Engineer: The target is bacteriophage lambda head decoration protein D, from Glycomyces, possibly one domain of it: MKLKLDVSDVTFMVSLAPVAKEYDGKHQTDKDGSLKWTTELIALGSSEDEGASVIKVVTTGEKPNLPKGQPVSVVDLEAVPWVSKQGTLGTAYRAAAINLAKAGK

The starting nanobody, numbered sequentially rather than by an antibody scheme, is: QVQLQESGGGLVQAGGSLRLSCAVSGILVRNAAMYWYRQAPGKQRELVAIINRRGSIYYADSAKGRFTISRDNTKNTVYLQMDNLKPEDTAVYYCNAFKNNVDYWGQGTQVTVSS

The predicted pose of the binder on its target:
Amino acid sequence: MKLKLDVSDVTFMVSLAPVAKEYDGKHQTDKDGSLKWTTELIALGSSEDEGASVIKVVTTGEKPNLPKGQPVSVVDLEAVPWVSKQGTLGTAYRAAAINLAKAGK
Amino acid sequence: QVQLQESGGGLVQAGGSLRLSCAVSGILVRNAAMYWYRQAPGKQRELVAIINRRGSIYYADSAKGRFTISRDNTKNTVYLQMDNLKPEDTAVYYCNAFKNNVDYWGQGTQVTVSS
Repeated sequence: MKLKLDVSDVTFMVSLAPVAKEYDGKHQTDKDGSLKWTTELIALGSSEDEGASVIKVVTTGEKPNLPKGQPVSVVDLEAVPWVSKQGTLGTAYRAAAINLAKAGK
Repeated sequence: QVQLQESGGGLVQAGGSLRLSCAVSGILVRNAAMYWYRQAPGKQRELVAIINRRGSIYYADSAKGRFTISRDNTKNTVYLQMDNLKPEDTAVYYCNAFKNNVDYWGQGTQVTVSS
């Protein structure tokens, strides 16, 4: 089950620059052969009580150019809950894009 | 035109305090995510603190417990109170505003902490 997230009030900043998403040493692809990339983001929520979370967001295609410390916008963020064979719970995050801010004039 | 102007930097002895101000025109600070960054010579610019438009606050580990970000929506100004300053806090401090997928930068203010 995929959960589409409303991030209109969430602030994102790059915590770690994108790296190849790997399984067993291999750079993973989607069904169309597009390469997967993982970017670690700080997500600062909509109220003082929620605090910050660190999430790993997967995108596909070209490696994004997202230097550490940069503010970003996240397009079409989805959360996918999962359970491992050992019963460990987790959440995978994926997005259509992660974009650097354009420079203002 | 959007303009951000930092002030309040200077020379201070270790253990001292400074308050930085970022005066903003052209956008309302209450409608933007506001950031403080710093850059020491020869180092990459690093995040210090964030206050977003909903008032949620984040501090980098290097700032937590010593620095306080705040804003005054009536003066359209963001502050960084820096206490218990250390020589490693020496850097140019930059204010940044992020709104509608655009960021705006100030010119920076120098903070120098002597031992």

Where does it sit?

Analyst: CDR2 lies against target Ile42, Leu44 and loops bearing Asp9 and Ser46. CDR3 meets target Pro71, Ser73 and the tail from Ala101 to Gly104. All structures and outcomes here are model predictions, untested by experiment. Each trial changes the incumbent, the best binder so far.

Engineer: First come N52R and D103N. Binder Asn52 hydrogen-bonds to target Thr11 and the Leu44 and Gly45 backbone; binder Asp103 touches target Ala101 and pairs backbones with Lys102 and Gly104. Estimate the effect on binding.

Analyst: It likely impairs binding. No reliable pose emerges. Arginine may be too long for asparagine's close hydrogen bonds, though either change could be responsible.

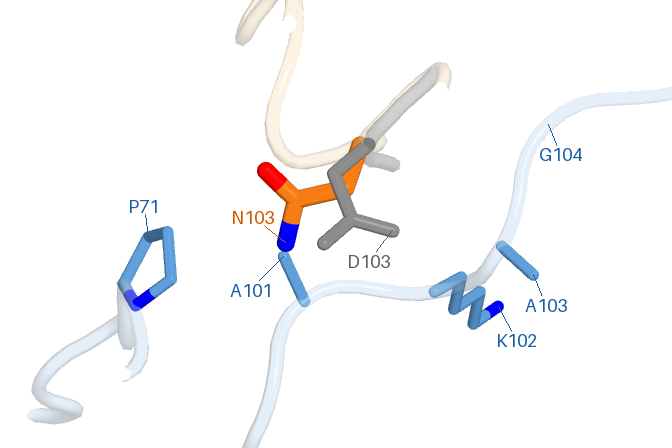
D103N near target Pro71 and Ala101 to Gly104, with the old side chain gray, the new orange and target residues blue. The close-ups each come from a single predicted structure, whose polar contacts are dashed; a bond that most other predictions lack is treated as absent in the text.

Engineer: Are S56N and N101D a gain or a loss? Binder Ser56 touches target Leu44 and bonds to the Gly45 and Ser47 backbone. Binder Asn101 bonds to target Ser73 and the Lys102 backbone.

Analyst: Seemingly a loss, with no dependable placement predicted. Position 56 may be cramped, or aspartate may miss the amide's hydrogen-bond donor.

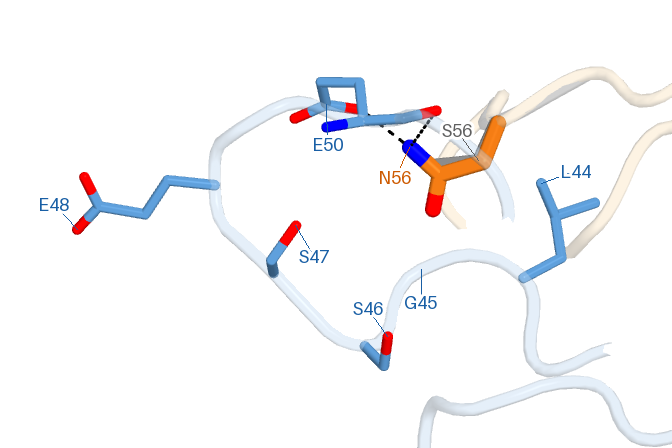
S56N beside target Leu44 to Glu48.

Engineer: Say we make F98K, where the binder's ring rests on target Pro71 and Ala101. Gain, loss or no real change?

Analyst: A predicted loss. The pose is uncertain, plausibly because lysine brings a charge onto a nonpolar patch.

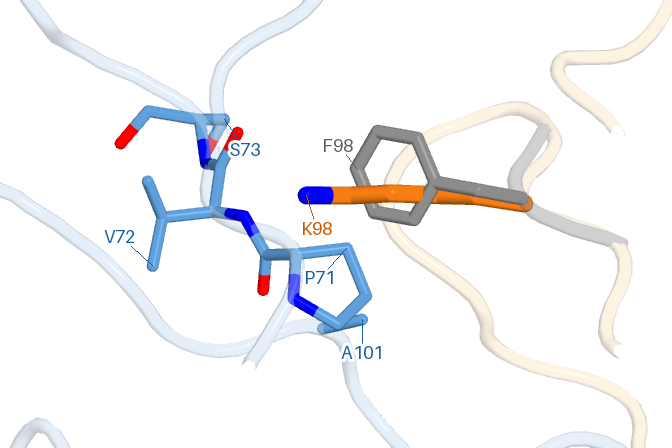
F98K overlaid on the incumbent's pose, near target Pro71 and Ala101.

Engineer: Estimate A33E with N101S. Binder Ala33 grazes target Thr11, and binder Asn101 bonds to target Ser73.

Analyst: They likely impair binding, and the complex is poorly defined. Glutamate may crowd Thr11, or serine may fall short of Ser73.

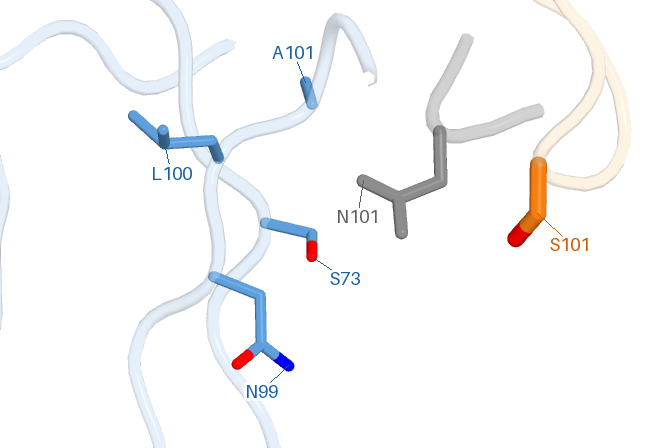
N101S near target Ser73 and Ala101.

Engineer: How do you view R54K with I57F? Binder Arg54 touches target Ser46 and forms a salt bridge with Asp9; binder Ile57 brushes target Leu44.

Analyst: Seemingly a loss, without a trustworthy predicted pose. Lysine keeps the charge, so shape at either position may matter.

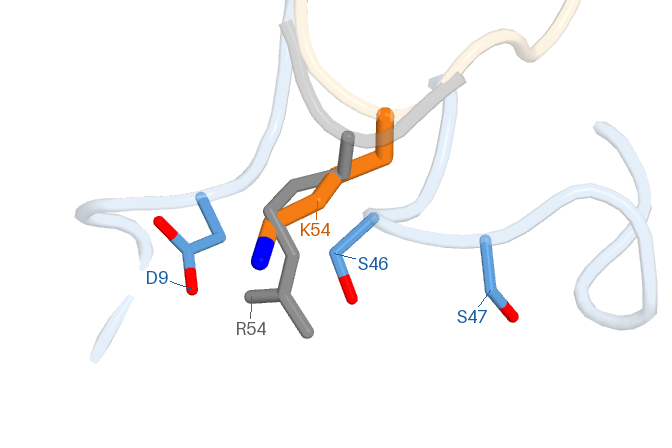
R54K near target Asp9 and Ser46.

Engineer: Suppose we make S56K and Y104Q. Binder Ser56 sits against target Leu44, and binder Tyr104 covers target Gly104.

Analyst: A predicted loss, with no settled pose. Lysine may not fit serine's space, and glutamine gives up a flat packing surface.

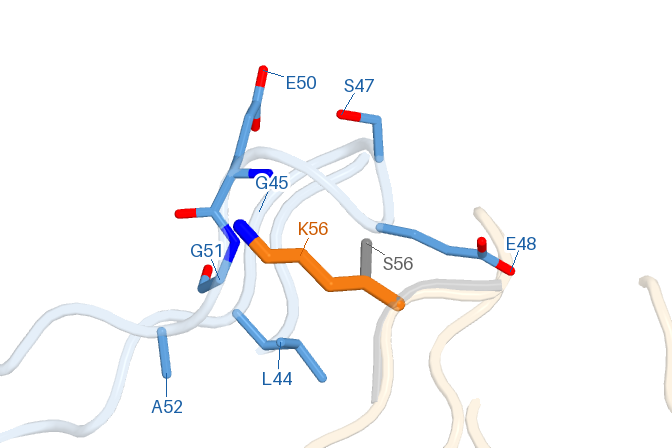
S56K overlaid on the incumbent's pose, near target Leu44, Gly45 and Glu48.

Engineer: Estimate N101L with V102Q. Binder Asn101 bonds to target Ser73, while binder Val102 only skims the target's tail.

Analyst: They likely impair binding. The placement is unreliable. Leucine cannot make the side-chain hydrogen bond, but its effect isn't separated from glutamine's.

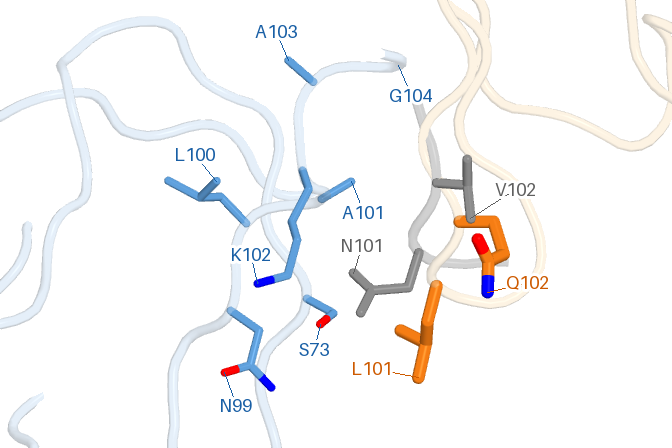
N101L and V102Q near target Ser73 and Ala101 to Gly104.

Engineer: Are Y35D and D103E a gain or a loss? Binder Tyr35 leans on target Pro71, and binder Asp103 runs along the target's tail.

Analyst: Seemingly a loss; the prediction finds no convincing pose. Both new side chains are acidic, which may suit the surface around Pro71 poorly.

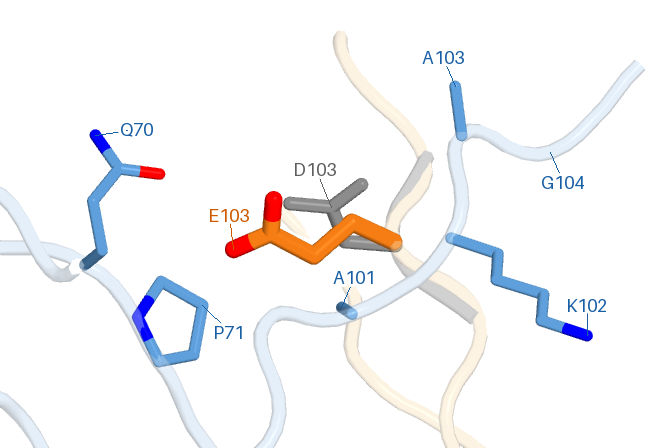
D103E overlaid on the incumbent's pose, near target Pro71, Ala101 and Lys102.

Engineer: Say we introduce Y58R and Y104K. Binder Tyr58 covers target Ile42, Leu44 and Ala52; binder Tyr104 covers target Gly104.

Analyst: A predicted loss, with the pose in doubt. Two packing rings become flexible, charged chains, which probably cover those surfaces less well.

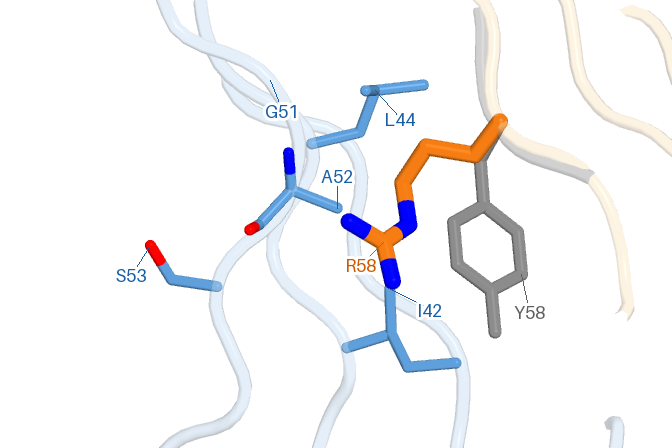
Y58R overlaid on the incumbent's pose, near target Ile42, Leu44 and Ala52.

Engineer: Estimate G55V with Y58F. Binder Gly55 lightly touches target Glu48, and binder Tyr58 lies on the target's Ile42 patch.

Analyst: They likely impair binding, leaving no credible pose. Valine may strain a turn suited to glycine, or the tyrosine hydroxyl may matter.

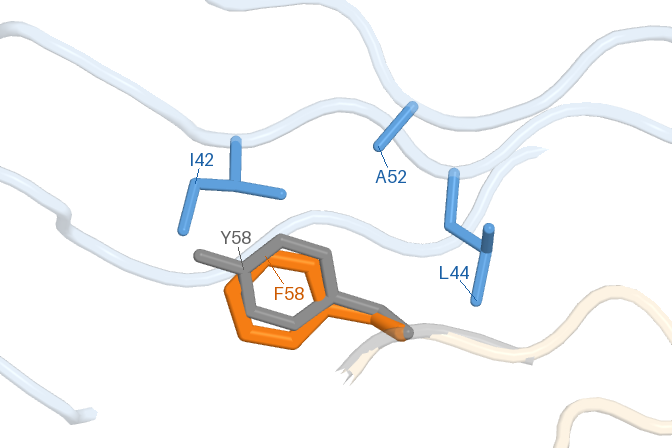
Y58F overlaid on the incumbent's pose, near target Ile42, Leu44 and Ala52.

Engineer: And Y58R alone, replacing that same ring over target Ile42, Leu44 and Ala52?

Analyst: Seemingly a loss, again without a firm predicted pose. This change suffices by itself, suggesting that the hydrophobic patch disfavors a charged partner.

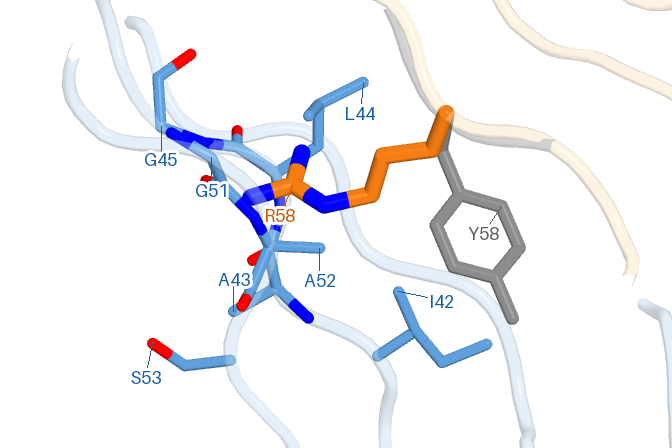
Y58R overlaid on the incumbent's pose, near target Ile42 to Gly45 and Ala52.

Engineer: Say we make R54H and D103L. Binder Arg54 has the salt bridge to target Asp9; binder Asp103 touches target Ala101 and pairs with the tail's backbone.

Analyst: A large predicted gain, and this becomes the incumbent. His54 still touches target Asp9 and Ser46, without the bridge. Leu103 keeps the backbone pairing and packs against target Pro71. Binder Ile50 picks up target Met13, while binder Tyr58 loses Leu44. Replacing a charge with a nonpolar group beside proline plausibly helps, but neither change is isolated.

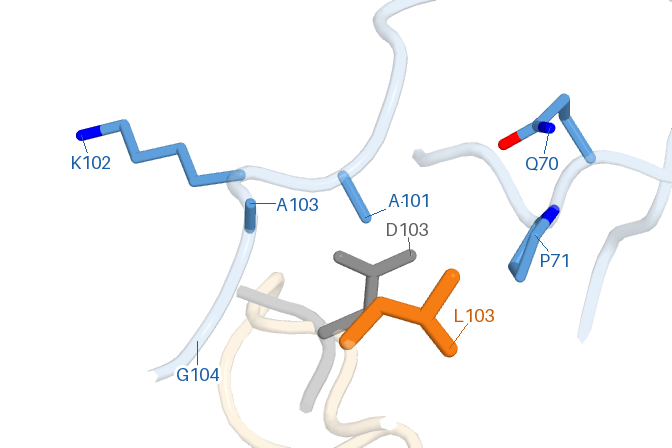
D103L near target Pro71 and Ala101 to Gly104.

Engineer: Estimate N52I with L103R. Binder Asn52 bonds to the target's Leu44 and Gly45 backbone, and binder Leu103 rests on target Pro71.

Analyst: They likely impair binding severely, and no reliable pose remains. Isoleucine cannot make those side-chain bonds, and arginine puts charge back beside Pro71. Either could be costly.

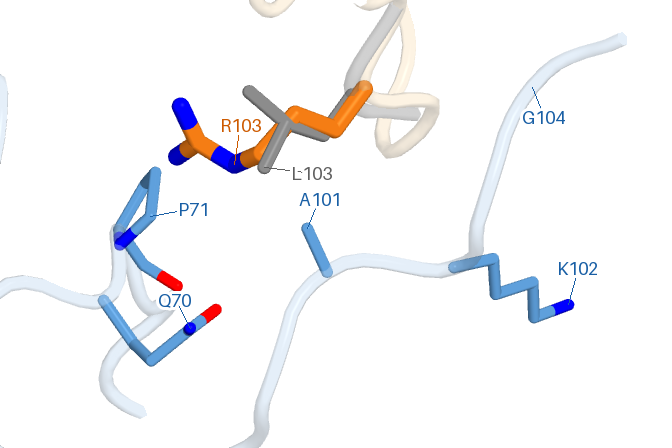
L103R overlaid on the incumbent's pose, near target Pro71 and Lys102.

Engineer: Are S56A and F98L a gain or a loss? Binder Ser56 bonds to the target's Gly45 and Ser47 backbone; binder Phe98 packs against target Pro71 and Ala101.

Analyst: Seemingly a gain in the prediction, so both carry forward. Ala56 touches target Leu44 without the hydrogen bonds, Leu98 only grazes its partners, and binder Tyr58 regains Leu44. Smaller side chains may let the surfaces settle, but the contacts don't clearly explain it.

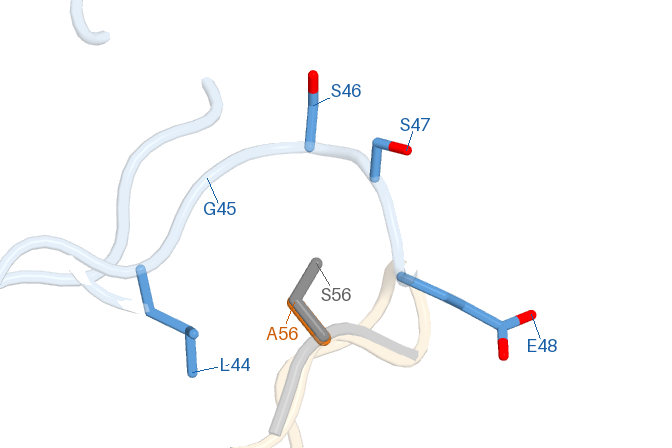
S56A beside target Leu44 to Glu48.

Engineer: Suppose we make Y58F and N101L. Binder Tyr58 covers the target's Ile42 patch; binder Asn101 now touches target Ala101 and pairs backbones with Lys102.

Analyst: A predicted loss. Phe58 keeps the same partners, and Leu101 keeps the backbone pairing while pressing on target Ser73. Each removes a polar group, and either might matter.

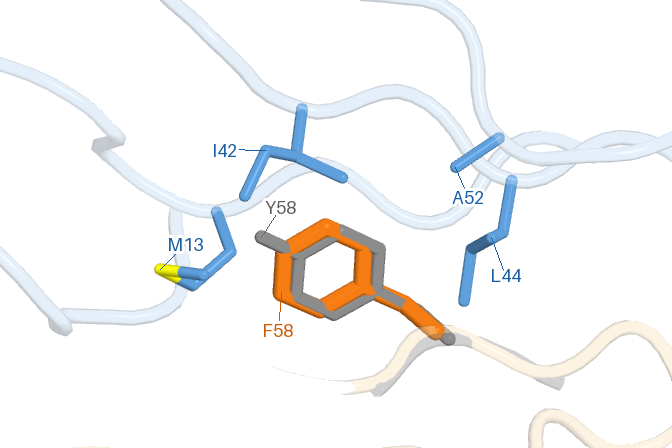
Y58F near target Met13, Ile42, Leu44 and Ala52.

Engineer: Estimate N101Q alone, from those same contacts with target Ala101 and Lys102.

Analyst: It likely maintains binding, so the incumbent stays. Gln101 touches target Ser73 and preserves the backbone pairing. A longer amide appears tolerated.

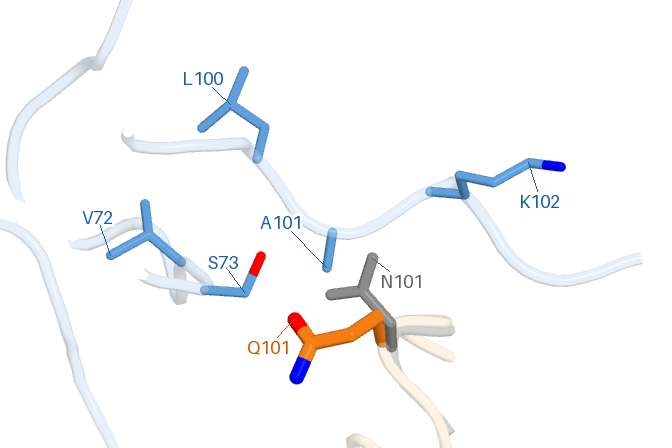
N101Q near target Ser73, Ala101 and Lys102.

Engineer: What is your view of H54R with A56G? Binder His54 touches target Asp9 and Ser46, and binder Ala56 touches target Leu44.

Analyst: Seemingly a wash in predicted binding, and neither is kept. Arg54 restores the salt bridge and adds a backbone bond to target Ser47, while Gly56 only skims the loop. The effects may cancel, or both may be small.

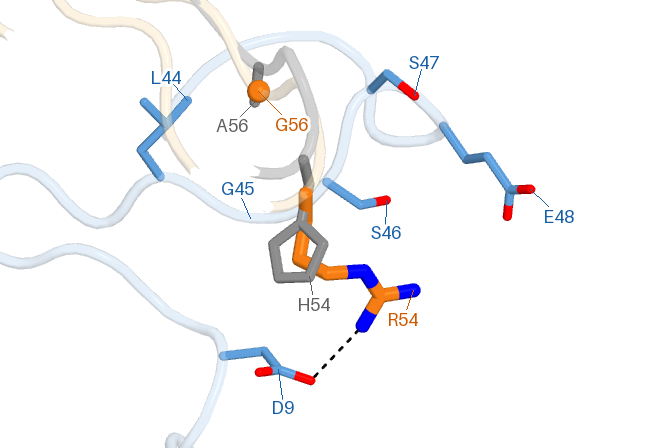
H54R and A56G near target Asp9 and Leu44 to Glu48.

Engineer: Say we make Y35L, where the binder's ring leans on target Pro71.

Analyst: A predicted gain, giving a new incumbent. Leu35 packs against target Met13 instead. Binder Leu98 closes onto target Pro71, and binder Asn101 hydrogen-bonds to the side chain and backbone of target Ser73. Removing the bulky ring probably lets CDR3 seat more closely.

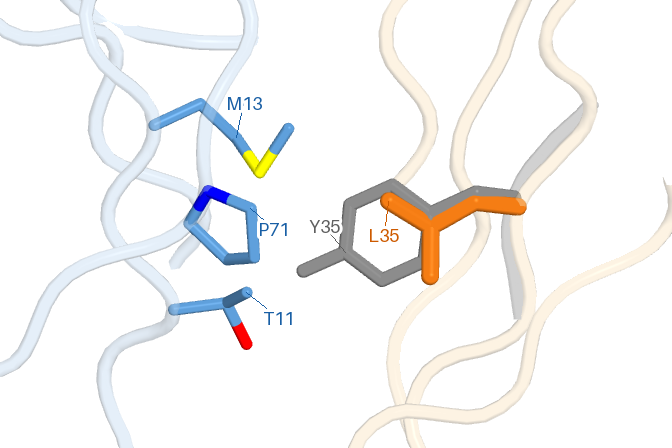
Y35L near target Thr11, Met13 and Pro71.

Engineer: Estimate Y58W, at the binder's ring over target Ile42, Leu44 and Ala52.

Analyst: It likely maintains binding and is not kept. Trp58 covers the same residues, so the larger ring apparently fits without adding much.

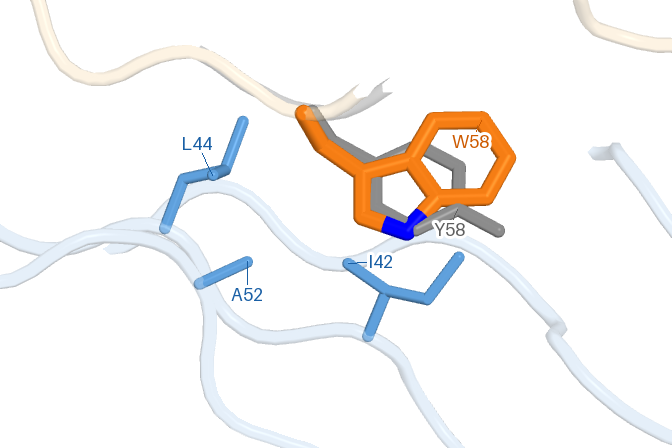
Y58W near target Ile42, Leu44 and Ala52.

Engineer: Which design is best overall?

Analyst: The one carrying Y35L, R54H, S56A, F98L and D103L. It is predicted to bind far better than the start, with a confidently modelled interface: QVQLQESGGGLVQAGGSLRLSCAVSGILVRNAAMLWYRQAPGKQRELVAIINRHGAIYYADSAKGRFTISRDNTKNTVYLQMDNLKPEDTAVYYCNALKNNVLYWGQGTQVTVSS

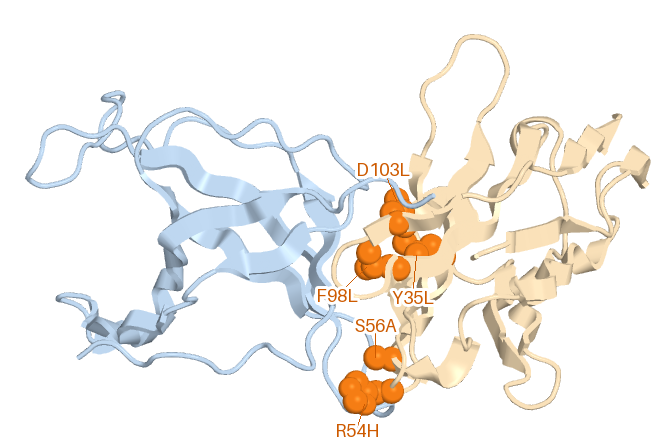
The whole final complex, target pale blue and binder pale orange, with side chains that differ from the start as orange spheres.

Engineer: What does this target want from a binder?

Analyst: The predictions favor moderately sized nonpolar side chains around target Met13 and Pro71. Binder Leu35, Leu47 and Ile50 meet the methionine, and Leu98 and Leu103 meet the proline. Over target Ile42, Leu44 and Ala52, they favor tyrosine or tryptophan at binder position 58, with a small residue at 56.

Polar contacts surround that packing. Binder Asn52 bonds to target Thr11 and nearby backbone, Arg53 pairs with target Asp9, and Tyr37 bonds to the target's Gly69 backbone. An amide suits binder position 101 beside target Ser73, and CDR3 pairs backbones with the target's tail. A salt bridge from binder position 54 looks optional.

The clearest things to avoid are arginine at binder position 58 and lysine at 98. On the weaker evidence of paired changes, the predictions also disfavor replacing Asn52, enlarging 56, or placing charge at 35 or 103.